# Mutating a minibinder against a RES domain protein

The target is a RES domain-containing protein from Nitrococcus mobilis. The binding site combines a helix, strand residues and nearby loops.

Target sequence: MGRNGSGIMSVRSDAGRIYPLSLVRLLQDNRRYQGTKAVSEGNRSDGFRPAFLDPDTNIVYPSCQADGRLAAVHCLEGLPDELVVSRDEAGHVLEAKPGLIAGFLYGGRFYSREEALRLSQEP

Starting binder, 67 residues: SEFEEEFLRKAKEKYGDTPIEEKMKKAIKELSEENIEILEEVAKQSTHLAFKVLLQMYEQIIRERNQ

Structures are computed, and every verdict on binding is a prediction rather than a measurement. Each candidate is built from and compared with the reference, the best design so far. Mutations always refer to the binder.

## E34D+N35D

Q: In binder helix 3, E34 rests against target R31 and N35 hydrogen-bonds to target Q28. What is the predicted net effect of E34D+N35D?

A: A net loss in binding, with no reliable pose. Shortening one acid while adding another beside it may unsettle the contacts with the target helix, though neither mutation can be blamed alone.

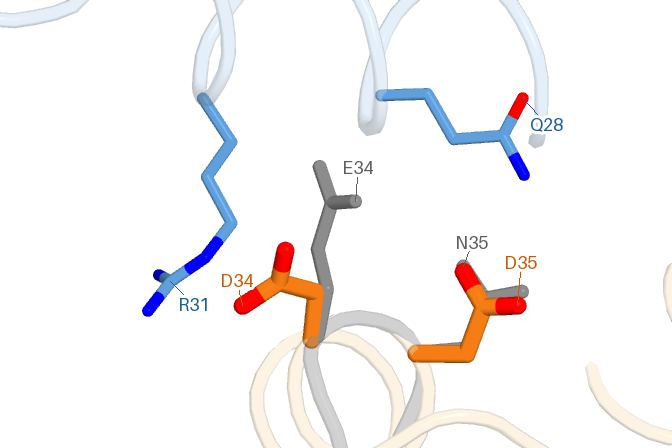
E34D+N35D overlaid on the reference pose near target Q28 and R31, with old side chains gray, new ones orange and target residues blue. Dashes in these pictures mark polar contacts in a single prediction; the text goes by what most predictions agree on, which may be fewer bonds.

## Q56L+M57F

Q: In binder helix 4, Q56 hydrogen-bonds to the backbone of target V24 and L94, and both Q56 and M57 touch V24. Would Q56L+M57F be expected to raise or lower binding?

A: Neither; it would likely stay about the same. L56 lies against target V24, L94 and E95, while F57 meets V24 and Q28. Added nonpolar contact may offset the hydrogen bonds that leucine's side chain cannot make.

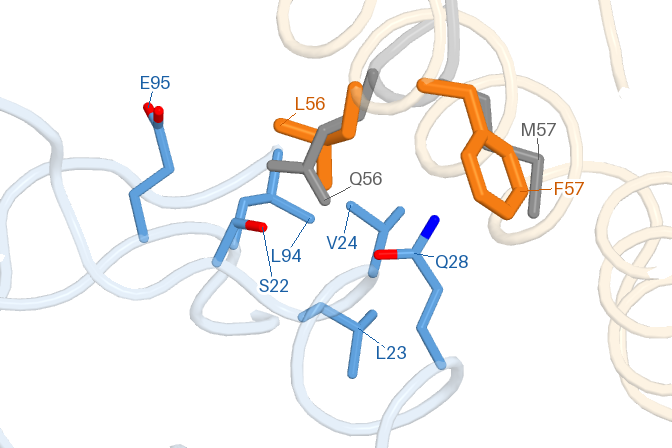
Q56L+M57F with target V24, Q28, L94 and E95.

## L49H+Q60S

Q: In helix 4, L49 nestles against target L23 and H92, and Q60 hydrogen-bonds to target Q28. Quick check on L49H+Q60S: predicted gain, loss or wash?

A: A large loss, and the model cannot place the binder with confidence. Histidine is a more polar partner for target L23, and serine is probably too short to reach Q28. Either could be responsible.

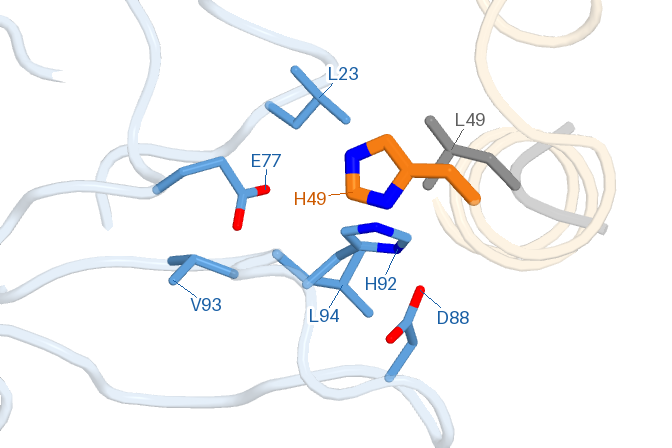
L49H with target L23, D88, H92 and L94.

## L49M+Q56A

Q: L49 contacts target L23 and H92, while Q56 bonds to the backbone of target V24 and L94. Is L49M+Q56A a predicted upgrade?

A: No, it is a steep downgrade, without a trustworthy pose. Alanine gives up glutamine's hydrogen bonds and offers little packing in return. Methionine stays nonpolar but may fit less snugly than leucine.

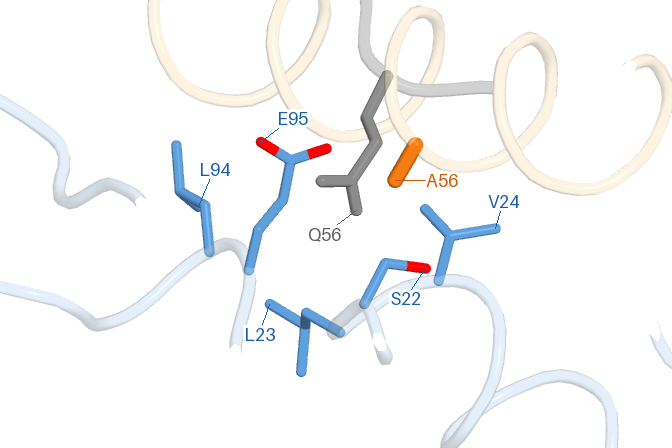
Q56A overlaid on the reference pose near target V24, L94 and E95.

## K52R+Q56L

Q: K52, in helix 4, touches target D88 and L94 and forms a salt bridge with E89; Q56 bonds to the nearby target backbone. Should K52R+Q56L be considered a predicted downgrade?

A: Yes, a large one, and no convincing pose emerges. Q56L was tolerated alongside M57F, so suspicion falls on K52R or the pairing. Arginine keeps the charge, but its broader tip may not fit where lysine does.

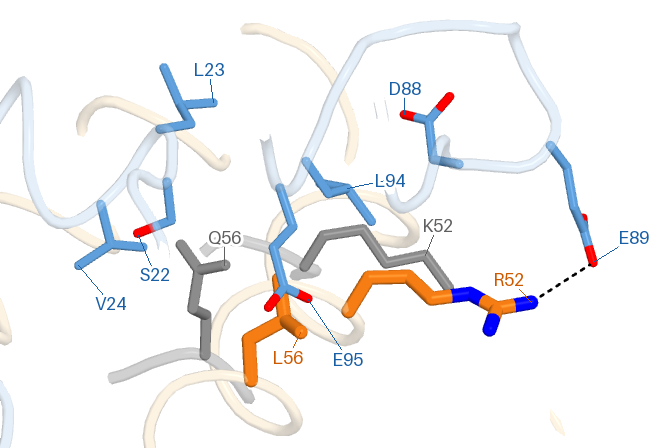
K52R+Q56L with target V24, D88, E89 and L94.

## E34Q+E37W+I38N

Q: All three helix 3 residues touch target R31; E37 also forms a salt bridge with it, and I38 reaches target L27 and Q28. What net effect is computed for E34Q+E37W+I38N?

A: A heavy loss in binding, with the placement left uncertain. Two negative charges vanish beside the target's arginine, and a nonpolar contact turns polar. Together these changes probably strip helix 3 of its hold.

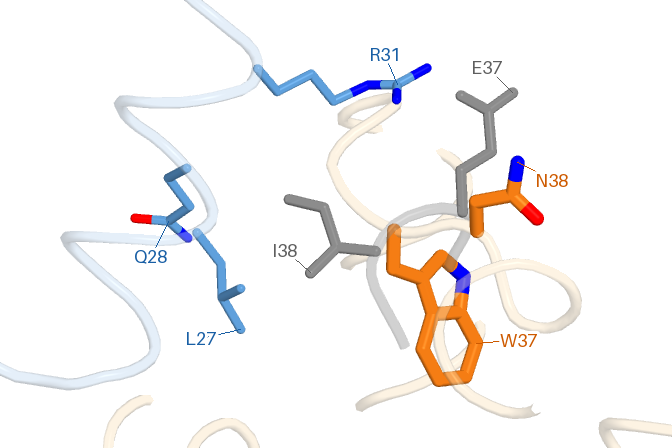
E37W and I38N overlaid on the reference pose near target L27, Q28 and R31.

## E22R+L49R+E59K

Q: E22 in helix 2 and E59 in helix 4 have no lasting target contact, while L49 sits against target L23 and H92. Would E22R+L49R+E59K be expected to raise or lower binding?

A: Lower it sharply, most likely. No dependable pose is found. A charged group beside target L23 is a plausible cause, although the two charge reversals could also disturb the binder.

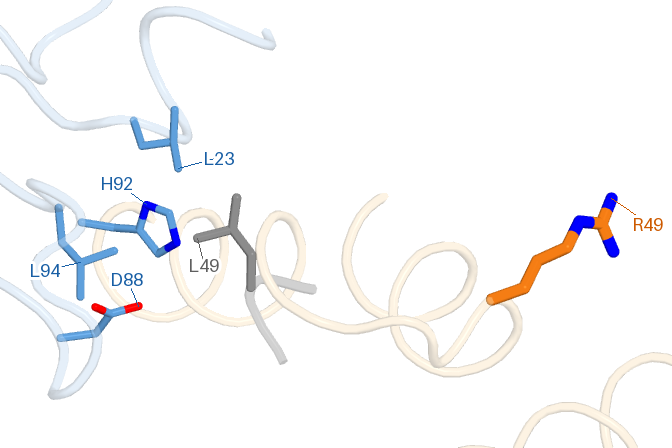
L49R overlaid on the reference pose near target L23, D88, H92 and L94.

## N35D+Q56L

Q: N35 hydrogen-bonds to target Q28, and Q56 to the backbone of target V24 and L94. Is N35D+Q56L a predicted gain, loss or wash?

A: A wash, though the binder shifts. D35 now hydrogen-bonds to target Y19, and L56 touches target V24, L94 and E95. Binder E34 trades target R31 for a salt bridge with R32, while binder V42 and M57 gain target L27 and Y19, respectively. Binder L49 loses target H92, and binder Q60 loses its bond to Q28. These exchanges appear to cancel.

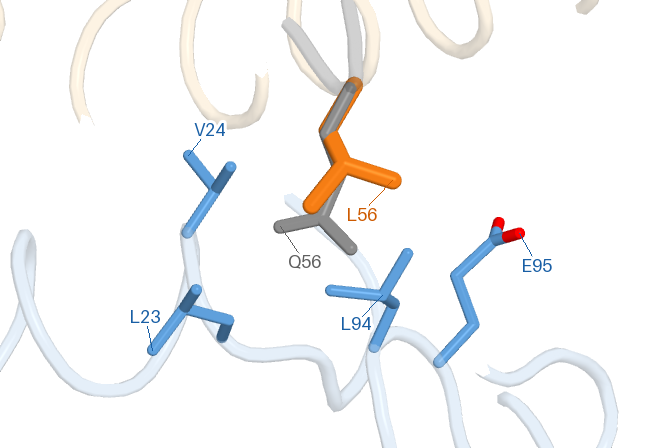
Q56L near target L23, V24, L94 and E95, with the old binder overlaid on the new pose.

## E4K+H48R

Q: E4 in helix 1 has no regular target contact, and H48 in helix 4 leans on target E89. Is E4K+H48R an upgrade in predicted binding?

A: No, it is a downgrade. K4 likewise makes no regular contact, and R48 only grazes target D88, E89 and A90. An acidic loop might seem to suit arginine, but no steady salt bridge forms. The contacts leave the cause unclear.

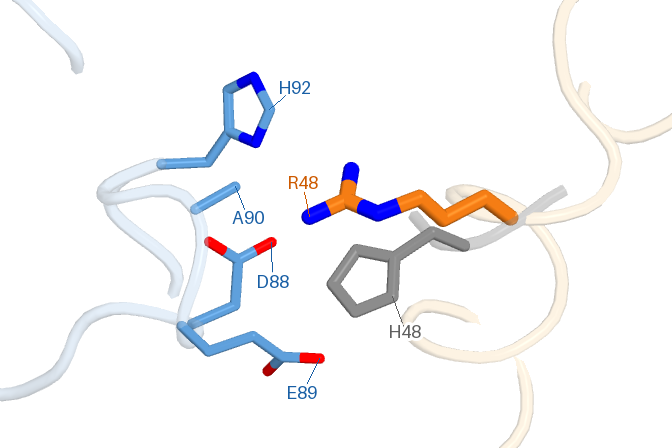
H48R with target D88, E89, A90 and H92.

## T47L+Q56L

Q: T47 in helix 4 makes no consistent target contact, whereas Q56 bonds to the backbone of target V24 and L94. Should T47L+Q56L count as a predicted downgrade?

A: No, an upgrade, and it becomes the reference. L56 covers target V24, L94 and E95, and binder V53 gains contact with target L27. L47 still has no consistent contact. Earlier candidates with Q56L did not improve, so L47 may help indirectly, perhaps because leucine favors a helix more than threonine does.

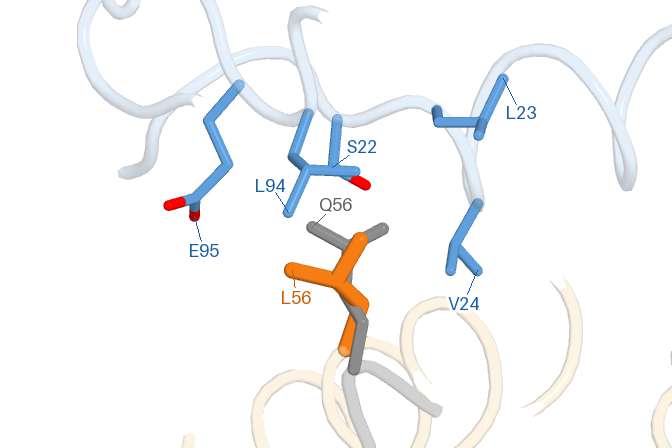
Q56L with target L23, V24, L94 and E95.

## L56K+R63M

Q: L56 rests on target V24, L94 and E95. R63, late in helix 4, touches target Y19 and forms a salt bridge with E95. What is the predicted net effect of L56K+R63M?

A: A large loss in binding. The pose moves, K56 only brushes target L21, and M63 has no stable contact. Binder E34, V53 and Q60 lose target R31, L27 and Q28, respectively. Placing a charge at a nonpolar patch while removing a salt bridge probably dislodges the helix.

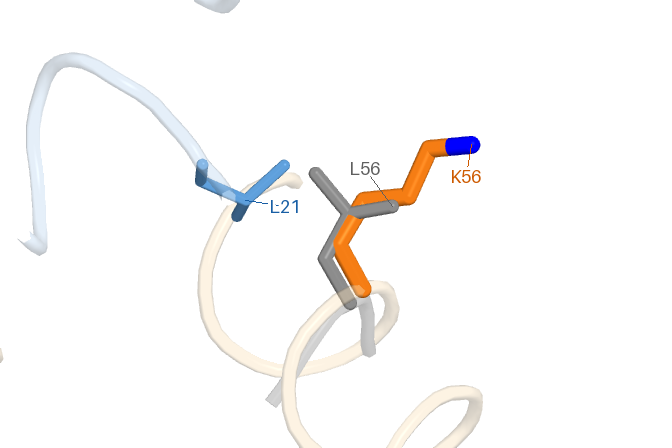
L56K near target L21, with the old binder overlaid on the new pose.

## L56D+M57W

Q: L56 and M57 both press on target V24, and L56 also reaches target L94 and E95. Is L56D+M57W expected to raise or lower binding?

A: Lower it greatly, in all likelihood, and the pose is unresolved. Aspartate would put a negative charge beside nonpolar residues and the acidic target E95. Tryptophan may also be too bulky, even though phenylalanine was accommodated at 57.

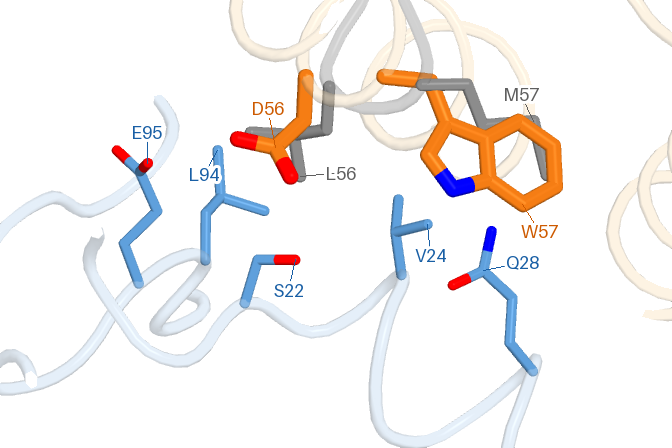
L56D+M57W overlaid on the reference pose near target V24, Q28, L94 and E95.

## E34Y+K52I

Q: E34 touches target R31, and K52 lies along target D88 and L94 while pairing with E89. For E34Y+K52I, is the prediction a gain, loss or wash?

A: A severe loss, with no credible pose. Each mutation removes a charge that complements the neighboring target surface, which may weaken the hold of both helices at once.

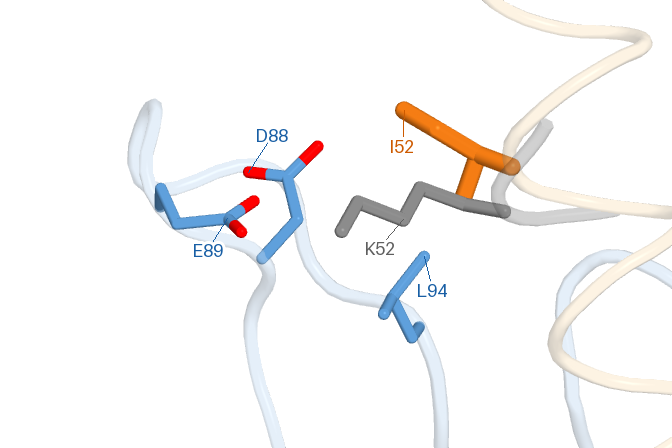
K52I with target D88, E89 and L94.

## T18S+E34D

Q: T18, in a binder loop, has no sustained target contact, and E34 lies against target R31. Is T18S+E34D a computed upgrade?

A: Yes, and both mutations carry forward. D34 keeps the contact with target R31 and adds a salt bridge, while S18 remains without a sustained contact. The shorter acid may position its charge better, though a contribution from S18 cannot be excluded. E34D fared worse alongside N35D on the starting binder, so context seems to matter.

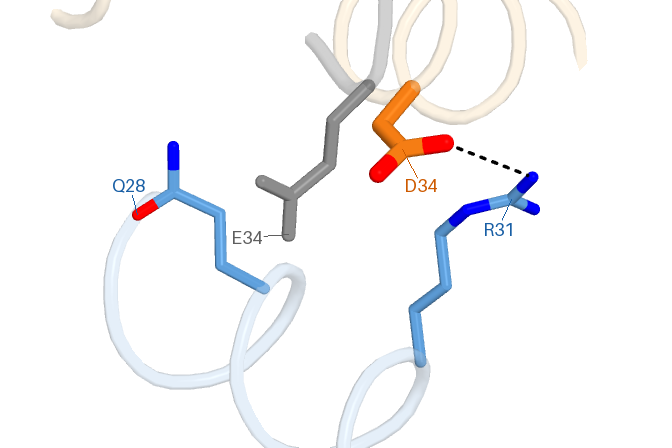
E34D with target Q28 and R31.

## S46N+H48E+L56M

Q: Loop residue S46 has no firm target contact, H48 touches target E89, and L56 meets target V24, L94 and E95. Should S46N+H48E+L56M be regarded as a predicted downgrade?

A: No, an upgrade, and it is the new reference. M56 sits on target V24 and L94, N46 skims target H92, and E48 has no firm contact. Binder L49, K52 and V53 lose target H92, L94 and L27, respectively. Flexible methionine may suit the nonpolar patch, but the contacts do not explain the gain.

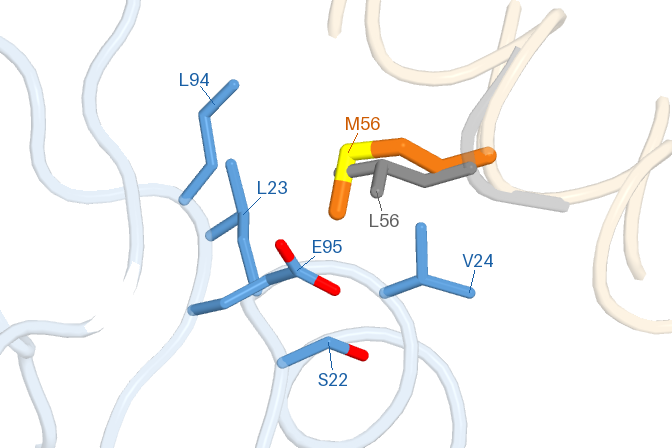
L56M with target L23, V24, L94 and E95.

## D34E+I38F+K52R

Q: D34 forms a salt bridge with target R31, I38 fits against target L27, Q28 and R31, and K52 touches target D88. What net effect is predicted for D34E+I38F+K52R?

A: A major loss in binding, with no reliable placement. Glutamate at 34 served in earlier references, so crowding by F38 or R52 seems the likelier cause. Both candidates containing K52R fare badly, though neither tests it alone.

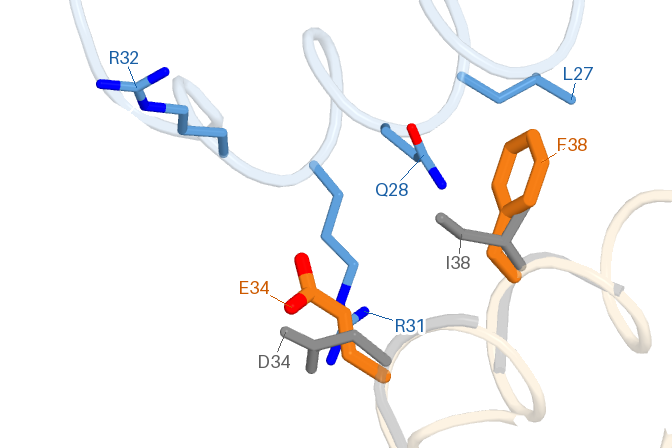
D34E and I38F overlaid on the reference pose near target L27, Q28, R31 and R32.

## What the target wants

The best design is the S46N+H48E+L56M candidate, which differs from the start by T18S+E34D+S46N+T47L+H48E+Q56M. Its predicted binding is far better than the start's, and its interface is modelled with confidence.

Final sequence: SEFEEEFLRKAKEKYGDSPIEEKMKKAIKELSEDNIEILEEVAKQNLELAFKVLLMMYEQIIRERNQ

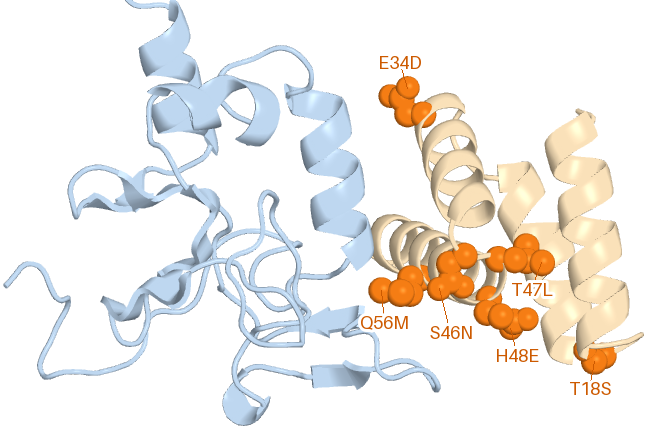
The final complex, with the target pale blue, the binder pale orange and side chains that differ from the start as orange spheres.

On binder helix 3, the predictions favor acids at 34 and 37 that pair with target R31, with aspartate at 34 in the best design. They also favor a compact nonpolar residue such as I38 against target L27, Q28 and R31, and N35 hydrogen-bonding to target Q28.

On helix 4, they favor leucine at 49 against target L23, methionine or leucine at 56 over target V24 and L94, and methionine at 57 beside V24. Around this nonpolar center, binder K52 meets target D88, binder Q60 bonds to target Q28, and binder R63 rests on target Y19.

The predictions argue against charged or very small side chains at 56, replacing L49 or K52, polar or bulky residues at 38, and removing the acids near target R31. Every candidate combines mutations, so these preferences for individual positions remain inferences.